Designing a nanobody against a Corynebacterium callunae methyltransferase

Our starting design is a nanobody that rests against the helices and C-terminal tail of its target, the methylated-DNA--protein-cysteine methyltransferase of Corynebacterium callunae.

Target sequence: MEELDFMVLSLVDAIPPGRVATYGDIAALAGTGPRQVGRIMAEKGQLSNWWRVVRFDGGSQVAAAAKLKWESEGIAHSTGRNPKVRMQSHRLSETELLSLSVY

Starting nanobody: QVQLVESGGGLVQPGGSLRLSCAASGSISGILLMGWYRQAPGEQRESVASMFSVGRIRYADSVKGRFTISRDNAKNTVALQMNSLKPEDTAVYYCHARIRRGFRLVDYWGQGTQVTVSS

Folding the sequences together gives this model.
């Protein structure tokens, strides 16, 4: 596993249960771009707590599968066919993002 | 490995200005962010300002509009311009860097520089 891939997956796993971050949030912490985080999550995301990473608006390419995980962790989301996480309630603040680490 | 050296602290009157500087040296490839924390006596250390290598900048609400973080890429130096200083800004200010070392994130801290804002 390449160092960047490991770093991204490890940062995703550091997100506390019930909370989410955006692709851009993880990218900033890992020193890369959101598109690269998206590629890593598409290829290897199943090795991580992948439902805790969402688009800026709270959406997910795999929202139906993610919804099951969101519900198990009390992550509020919109109703309907394309549910979106209630980001104001669940997105890590900037201070909380800075506290994430990989040891 | 990595040394962080702060400078620019001192005593200043309320409403005054100071500029802190921090230079990183040693094995400095892989810096993901640099920034400033502060700690007053009896308080927890708090983040003041951070600059990510990807260009994202963050300030604590208490300093927004008064403090400006900037970077000199050629020297791996970050500065904190502190304007409109208040007595509550009195603290030891620490330079912080987070660096990716292979599969780990490692945090480095400077020794701290005292800033005192008093009449």
């Amino acid at each position: 596993m390449e160092e960047l891939d490991f770093m991204v997956l490890s940062l995703v796993d550091a997100i506390p249960p019930g909370r989410v971050a955006t692709y851009g949030d993880i990218a900033a912490l890992a020193g890369t771009g959101p598109r690269q985080v998206g590629r890593i999550m598409a290829e290897k995301g199943q090795l991580s707590n992948w439902w805790r990473v969402v688009r800026f608006d709270g959406g997910s390419q795999v929202a139906a599968a993610a919804k099951l995980k969101w519900e198990s962790e009390g992550i509020a989301h919109s109703t309907g066919r394309n549910p979106k996480v209630r980001m104001q309630s669940h997105r890590l603040s900037e201070t909380e993002l800075l506290s994430l680490s990989v040891y | 490995q990595v040394q962080l050296v702060e400078s620019g602290g001192g005593l200043v009157q309320p409403g005054g200005s100071l500029r802190l500087s921090c230079a990183a040296s040693g094995s400095i490839s892989g810096i993901l962010l640099m920034g400033w924390y502060r700690q007053a006596p009896g308080e927890q250390r708090e983040s003041v300002a951070s600059m990510f290598s990807v260009g994202r900048i963050r300030y604590a609400d208490s300093v927004k509009g008064r403090f400006t973080i900037s970077r000199d890429n050629a020297k791996n130096t970050v500065a904190l311009q502190m304007n409109s200083l208040k007595p509550e800004d009195t603290a030891v200010y620490y330079c912080h860097a987070r660096i990716r070392r292979g599969f780990r994130l490692v945090d480095y801290w400077g020794q701290g520089t005292q800033v005192t804002v008093s009449s």

Numbering runs sequentially along each chain, with no antibody scheme. The binder's CDR1 and CDR2 loops lie against target helices around Ala28 and Leu98, near the acidic Asp25 and Glu94. Its CDR3 spans the helix bearing target Glu3, Phe6 and Met7 and the tail from Leu100 to Tyr103.

All structures and outcomes here are computed, with each effect drawn from comparing predicted interfaces rather than from measurement. Each trial makes one or more swaps in the template, meaning the best design so far.

Q: Is predicted binding worse or better with R58M and F103L?

A: Worse. In CDR2, Met58 keeps the arginine's contact with target Glu94 and adds Leu98, while in CDR3, Leu103 meets target Glu3 and Phe6 as the phenylalanine does. Binder Ser50 gains target Leu98, and binder Arg56 leaves target Ala28. This trial alone cannot divide the blame.

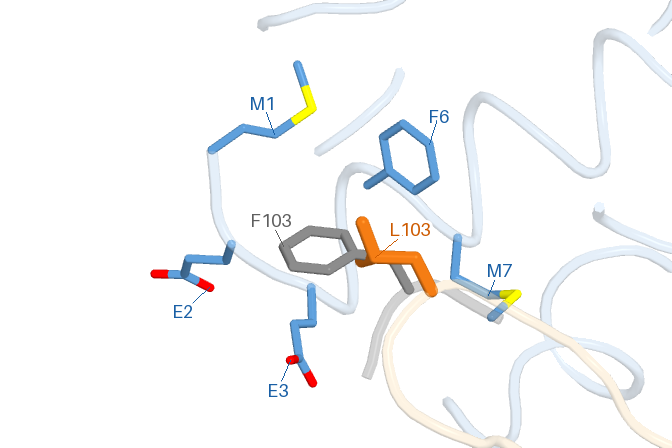
F103L beside target Glu3, Phe6 and Met7, with the old side chain gray, the new one orange and target residues blue. Each close-up shows one of several predicted models, with close polar atoms joined by dashes; the text counts only contacts that most of the models share.

Q: Would you expect the F103E variant to keep, gain or lose binding?

A: It is likely to lose a great deal. Binder Phe103 lies against target Glu3 and Phe6, but with glutamate the model cannot settle on a placement for the nanobody. An acid probably suits neither an acidic neighbour nor an aromatic one.

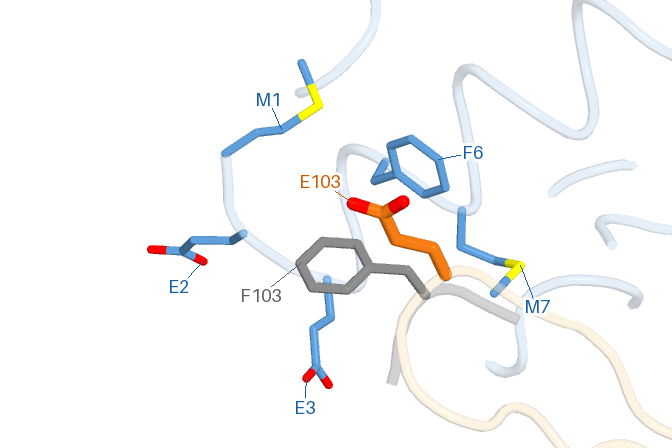
F103E, laid onto the template's pose, near target Glu3 and Phe6.

Q: Is this binder improved by R104Y?

A: It appears not; predicted binding worsens. Both side chains at this CDR3 position lean on target Tyr103, and binder Arg56 loses its contact with target Ala28. Arginine's positive charge may suit the aromatic ring better, though the contacts do not establish that.

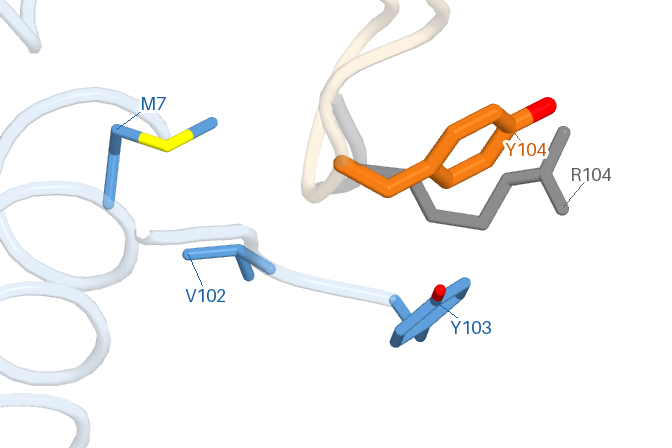
R104Y beside target Val102 and Tyr103.

Q: Does the L32K variant hold onto the target as well as the template?

A: No, it is predicted to hold on far less well. Leu32 in CDR1 only grazes target Leu29, Ala30 and Gly31, yet lysine leaves the binding pose uncertain. A long, charged side chain may be hard to accommodate beside this uncharged helix end.

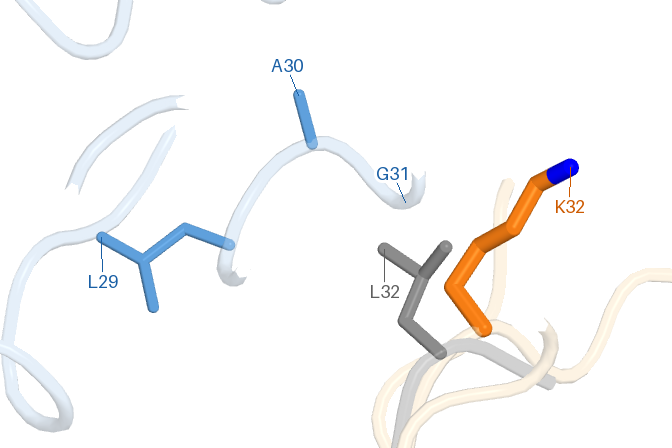
L32K near target Leu29, Ala30 and Gly31.

Q: How is predicted binding affected by G102P?

A: It isn't, really. Gly102 in CDR3 brushes target Glu3 and Met7, and proline brushes only Glu3. The loop seems to tolerate a stiffer backbone here without profiting, so the template keeps its glycine.

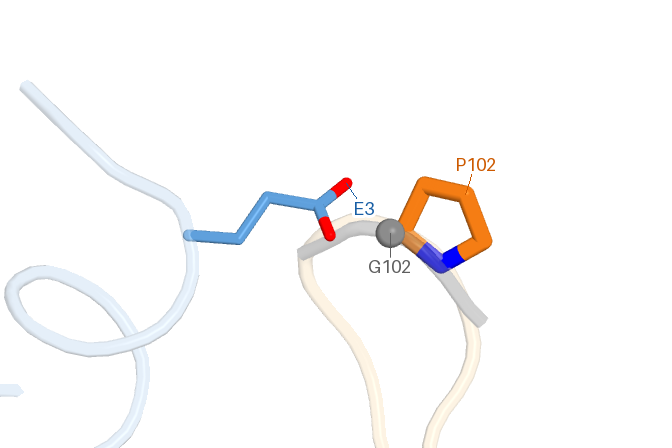
G102P beside target Glu3.

Q: With F52I and R98M, is modelled binding better or worse?

A: Much worse. In the template, Phe52 of CDR2 rests on target Ala28 and Leu98, and Arg98 of CDR3 hydrogen-bonds to the backbone of target Leu100. The variant has no reliable pose. Losing the ring, the hydrogen-bond donor or both could be responsible.

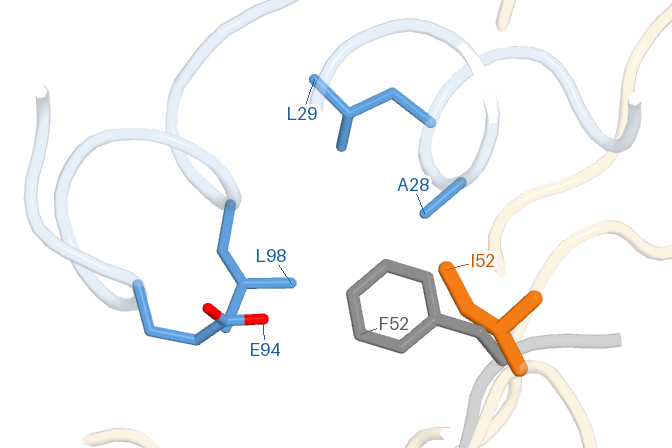
F52I, laid onto the template's pose, near target Ala28, Glu94 and Leu98.

Q: Should we expect R100Y to gain, keep or lose binding?

A: It is likely to lose heavily. Arg100 in CDR3 forms a salt bridge with target Glu3 and lies along Met7, whereas the tyrosine variant cannot be placed with confidence. A rigid, neutral ring probably cannot replace that flexible reach and positive charge.

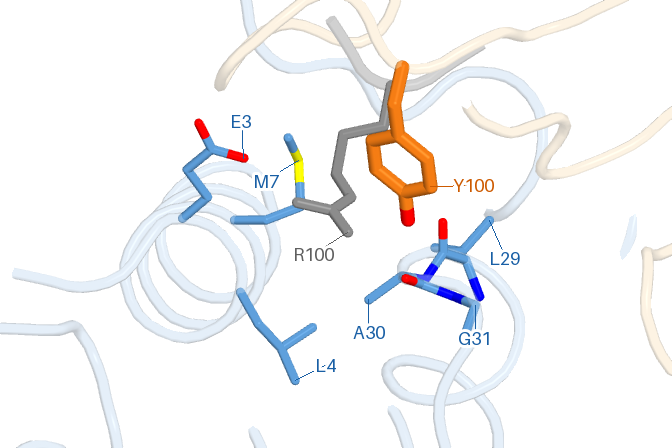
R100Y, laid onto the template's pose, near target Glu3, Met7 and Ala30.

Q: Does F103L on its own improve the binder?

A: It appears not; predicted binding falls sharply. Leucine still touches target Glu3 and Phe6, and binder Ser50 gains target Leu98, so the contacts hardly explain the loss. Perhaps target Phe6 prefers a broad aromatic partner. The drop is milder when R58M is also present, suggesting that Met58 offsets some of it.

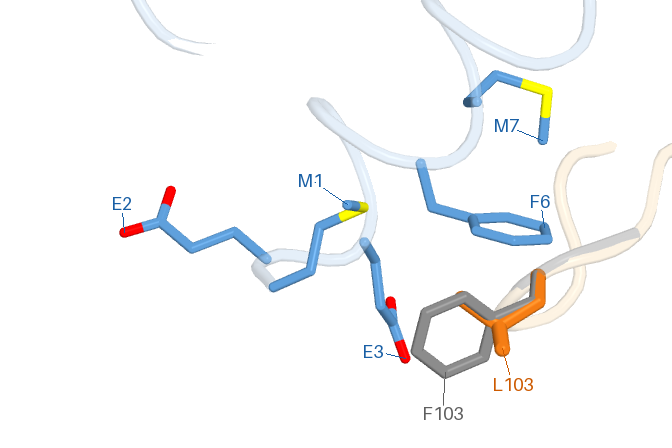
F103L beside target Glu3, Phe6 and Met7.

Q: Does the D107S variant grip the target as well as before?

A: No, its predicted grip is far weaker. Asp107 in CDR3 scarcely reaches target Ser101, and serine makes no lasting contact. Nearby, binder Arg104 leaves target Tyr103, and binder Leu105 loses its backbone hydrogen bond with target Val102. The aspartate may hold CDR3 in the shape that fits the tail.

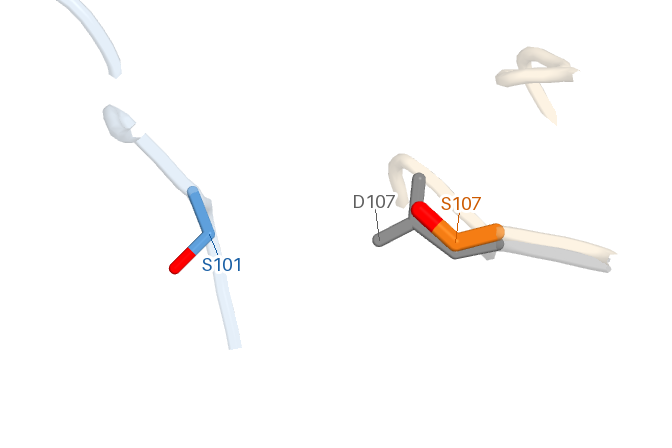
D107S near target Ser101.

Q: How does L32V affect modelled binding?

A: Positively. Where the binder's leucine skims target Leu29, Ala30 and Gly31, valine settles against Gly31. Glycine has no side chain, so a compact nonpolar partner can plausibly nestle close to its backbone. The template now carries Val32.

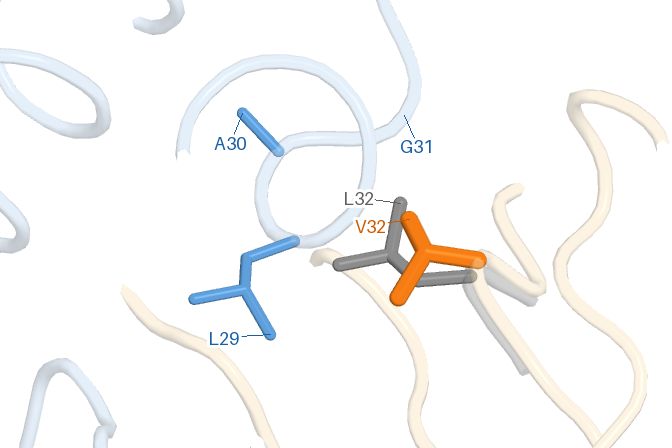
L32V beside target Leu29, Ala30 and Gly31.

Q: Is binding computed to be worse or better with S53N and G102D?

A: Worse. Ser53 in CDR2 lightly touches target Gly31, while asparagine finds no stable contact. Binder Asp102 brings a negative charge close to target Glu3, where glycine has none, and binder Arg56 adds contact with target Asp25. Repulsion is a plausible cause, but neither swap is tested alone.

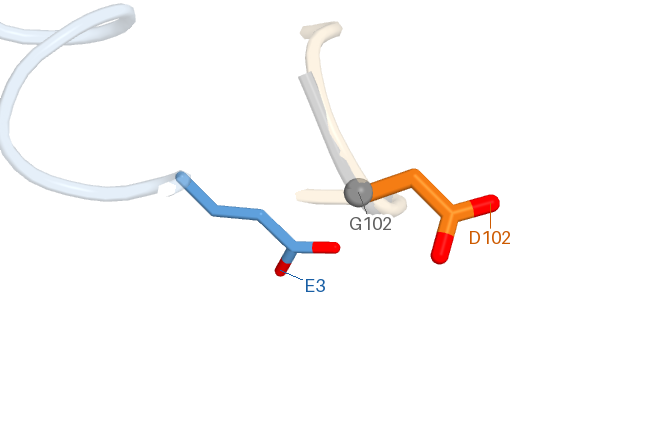
G102D beside target Glu3.

Q: Is a variant with F103L and L105N expected to keep, gain or lose binding?

A: It is likely to lose a lot, and no dependable pose emerges. The template sets Phe103 against target Glu3 and Phe6, and Leu105 against target Met7, with its backbone bonded to Val102. Polar asparagine may suit that greasy patch poorly, but F103L is already very costly alone, so the asparagine's share is unknown.

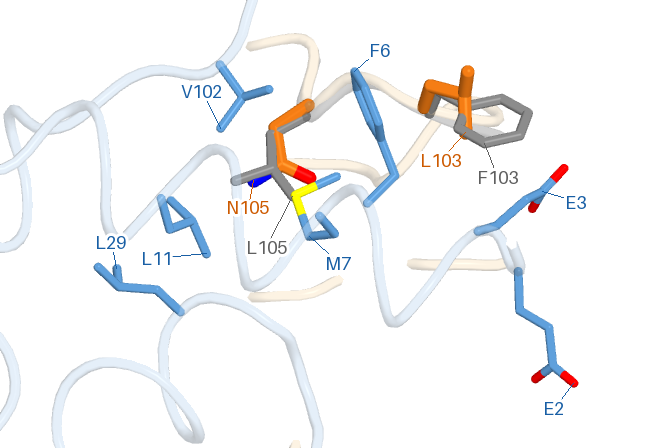
F103L and L105N near target Glu3, Phe6, Met7 and Val102.

Q: Is this binder improved by F52Y and R58Y?

A: It appears so, by prediction. Binder Tyr52 keeps the phenylalanine's contacts with target Ala28 and Leu98, and now touches and hydrogen-bonds to Glu94. Binder Tyr58 covers target Glu94 and Leu98, as arginine does in this template, and adds Thr95. Tyrosine's ring and hydroxyl seem suited to this partly greasy, partly polar helix. Both swaps enter the template and share the credit.

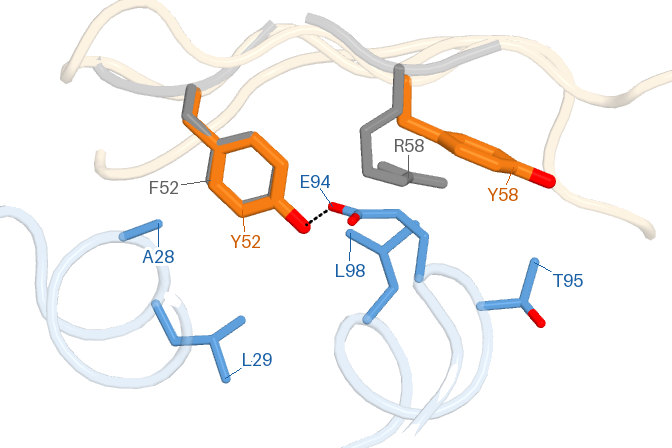
F52Y and R58Y against target Ala28, Glu94, Thr95 and Leu98.

Q: Does the R98K variant still hold on as well as the template?

A: Yes, and even better, according to the model. Like the template's arginine, Lys98 hydrogen-bonds to the backbone of target Leu98 and Leu100, and it also lies against Leu29. Binder Asp107 gains a hydrogen bond to target Ser101, though binder Val32 slips off target Gly31. The slimmer lysine may fit more snugly while keeping the charge, and it joins the template.

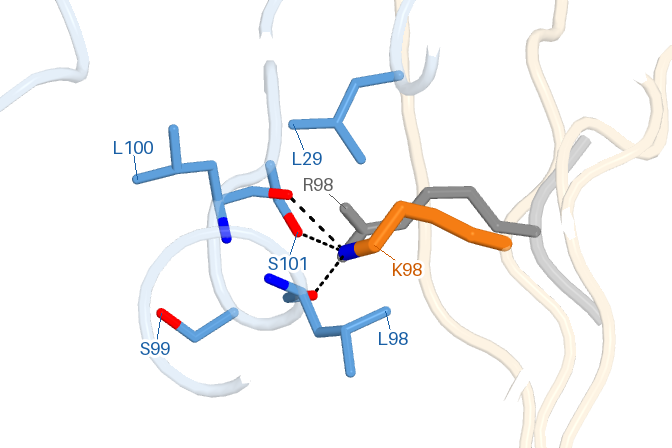
R98K among target Leu29, Leu98, Leu100 and Ser101.

Q: What does L105I do to predicted binding?

A: It lowers it greatly. Binder Ile105 keeps the contact with target Met7 and the backbone bond with Val102, but trades packing against Val102 for Leu11. That exchange hardly accounts for so large a loss. Branching next to the backbone may fit less well here.

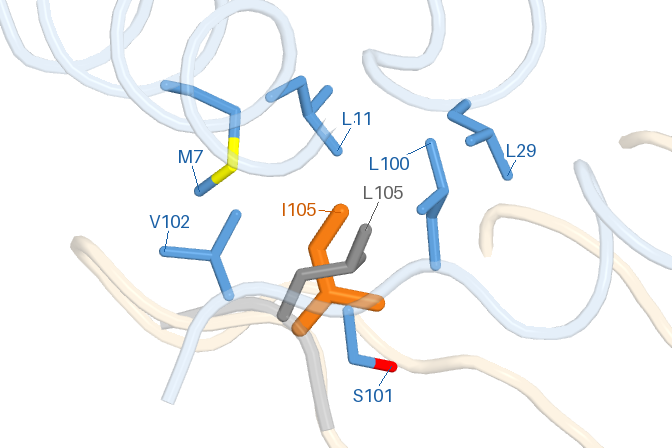
L105I among target Met7, Leu11 and Val102.

Q: Is predicted binding better or worse with R56Y?

A: Worse. Arg56 in CDR2 makes salt bridges with target Asp25 and Glu94, despite the like charge of target Arg91 nearby. Tyrosine touches and hydrogen-bonds to Glu94 but gives up the salt bridges, and binder Tyr52 loses its own bond to Glu94. This acidic patch seems to prefer a positive partner.

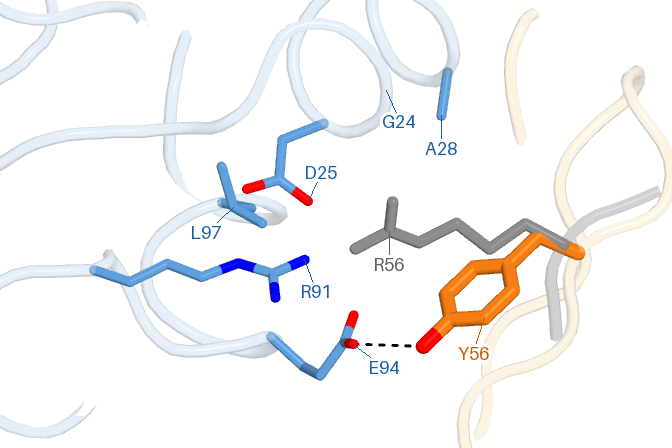
R56Y near target Asp25, Arg91 and Glu94.

Q: Would you expect V54S with L105I to keep, gain or lose binding?

A: The pair is likely to lose binding. Val54 in CDR2 rests on target Ala28 and Gly31, while serine has no steady partner. Binder Ile105 keeps the leucine's contacts this time, adding target Leu11 and a backbone hydrogen bond to Ser101. Target Leu29 meets binder Tyr52 instead of Lys98. The loss is smaller than with L105I alone, which the contacts do not clearly explain, so we cannot call V54S harmful in itself.

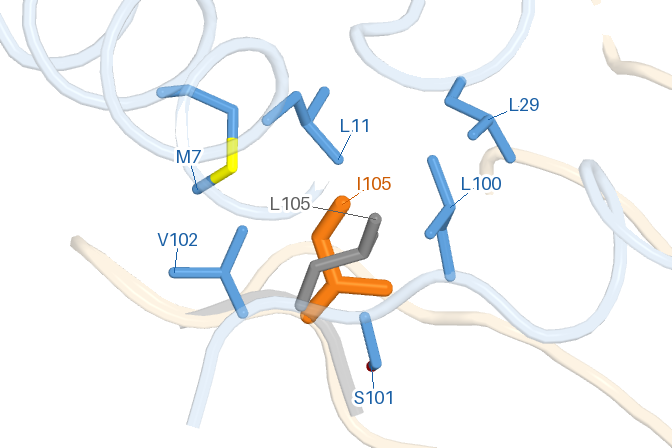
L105I among target Met7, Leu11, Ser101 and Val102.

The best design overall carries L32V, F52Y, R58Y and R98K. Its modelled interface is confident, and it is predicted to bind far better than the start.

Final nanobody: QVQLVESGGGLVQPGGSLRLSCAASGSISGIVLMGWYRQAPGEQRESVASMYSVGRIYYADSVKGRFTISRDNAKNTVALQMNSLKPEDTAVYYCHAKIRRGFRLVDYWGQGTQVTVSS

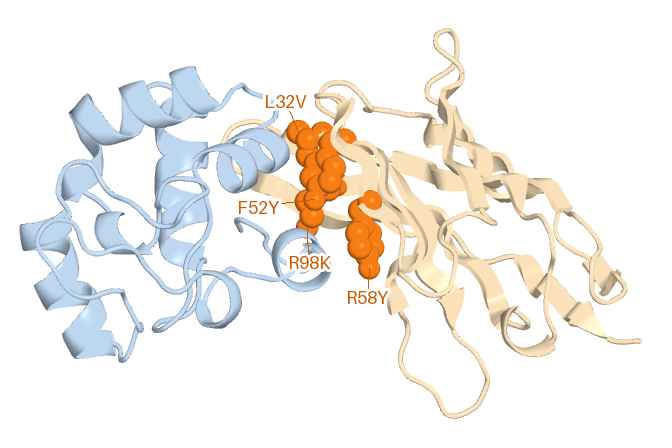
The final complex, with the target pale blue, the binder pale orange and side chains that differ from the start as orange spheres.

So what does this target want from a binder? Along the helix bearing target Glu94, Thr95 and Leu98, the predictions favor tyrosines at binder positions 52 and 58, taken as a pair, with Arg56 bridging target Asp25 and Glu94. Near target Gly31, they favor a compact valine at binder position 32.

In CDR3, they favor Lys98 bonding to the target's backbone, aromatic Phe103 against target Phe6, and Leu105 against target Met7 and Val102. They also favor keeping Arg104 beside target Tyr103, Asp107 beside target Ser101, and Arg100, which in the final model meets target Met7 and the Ala30 backbone rather than bridging to Glu3.

The predictions argue against lysine at binder position 32, tyrosine in place of the arginines at 56, 100 and 104, and acids near target Glu3. They also discourage the mild-looking F103L, L105I and D107S, since a similar side chain or a faint contact is no guarantee that a swap will be tolerated.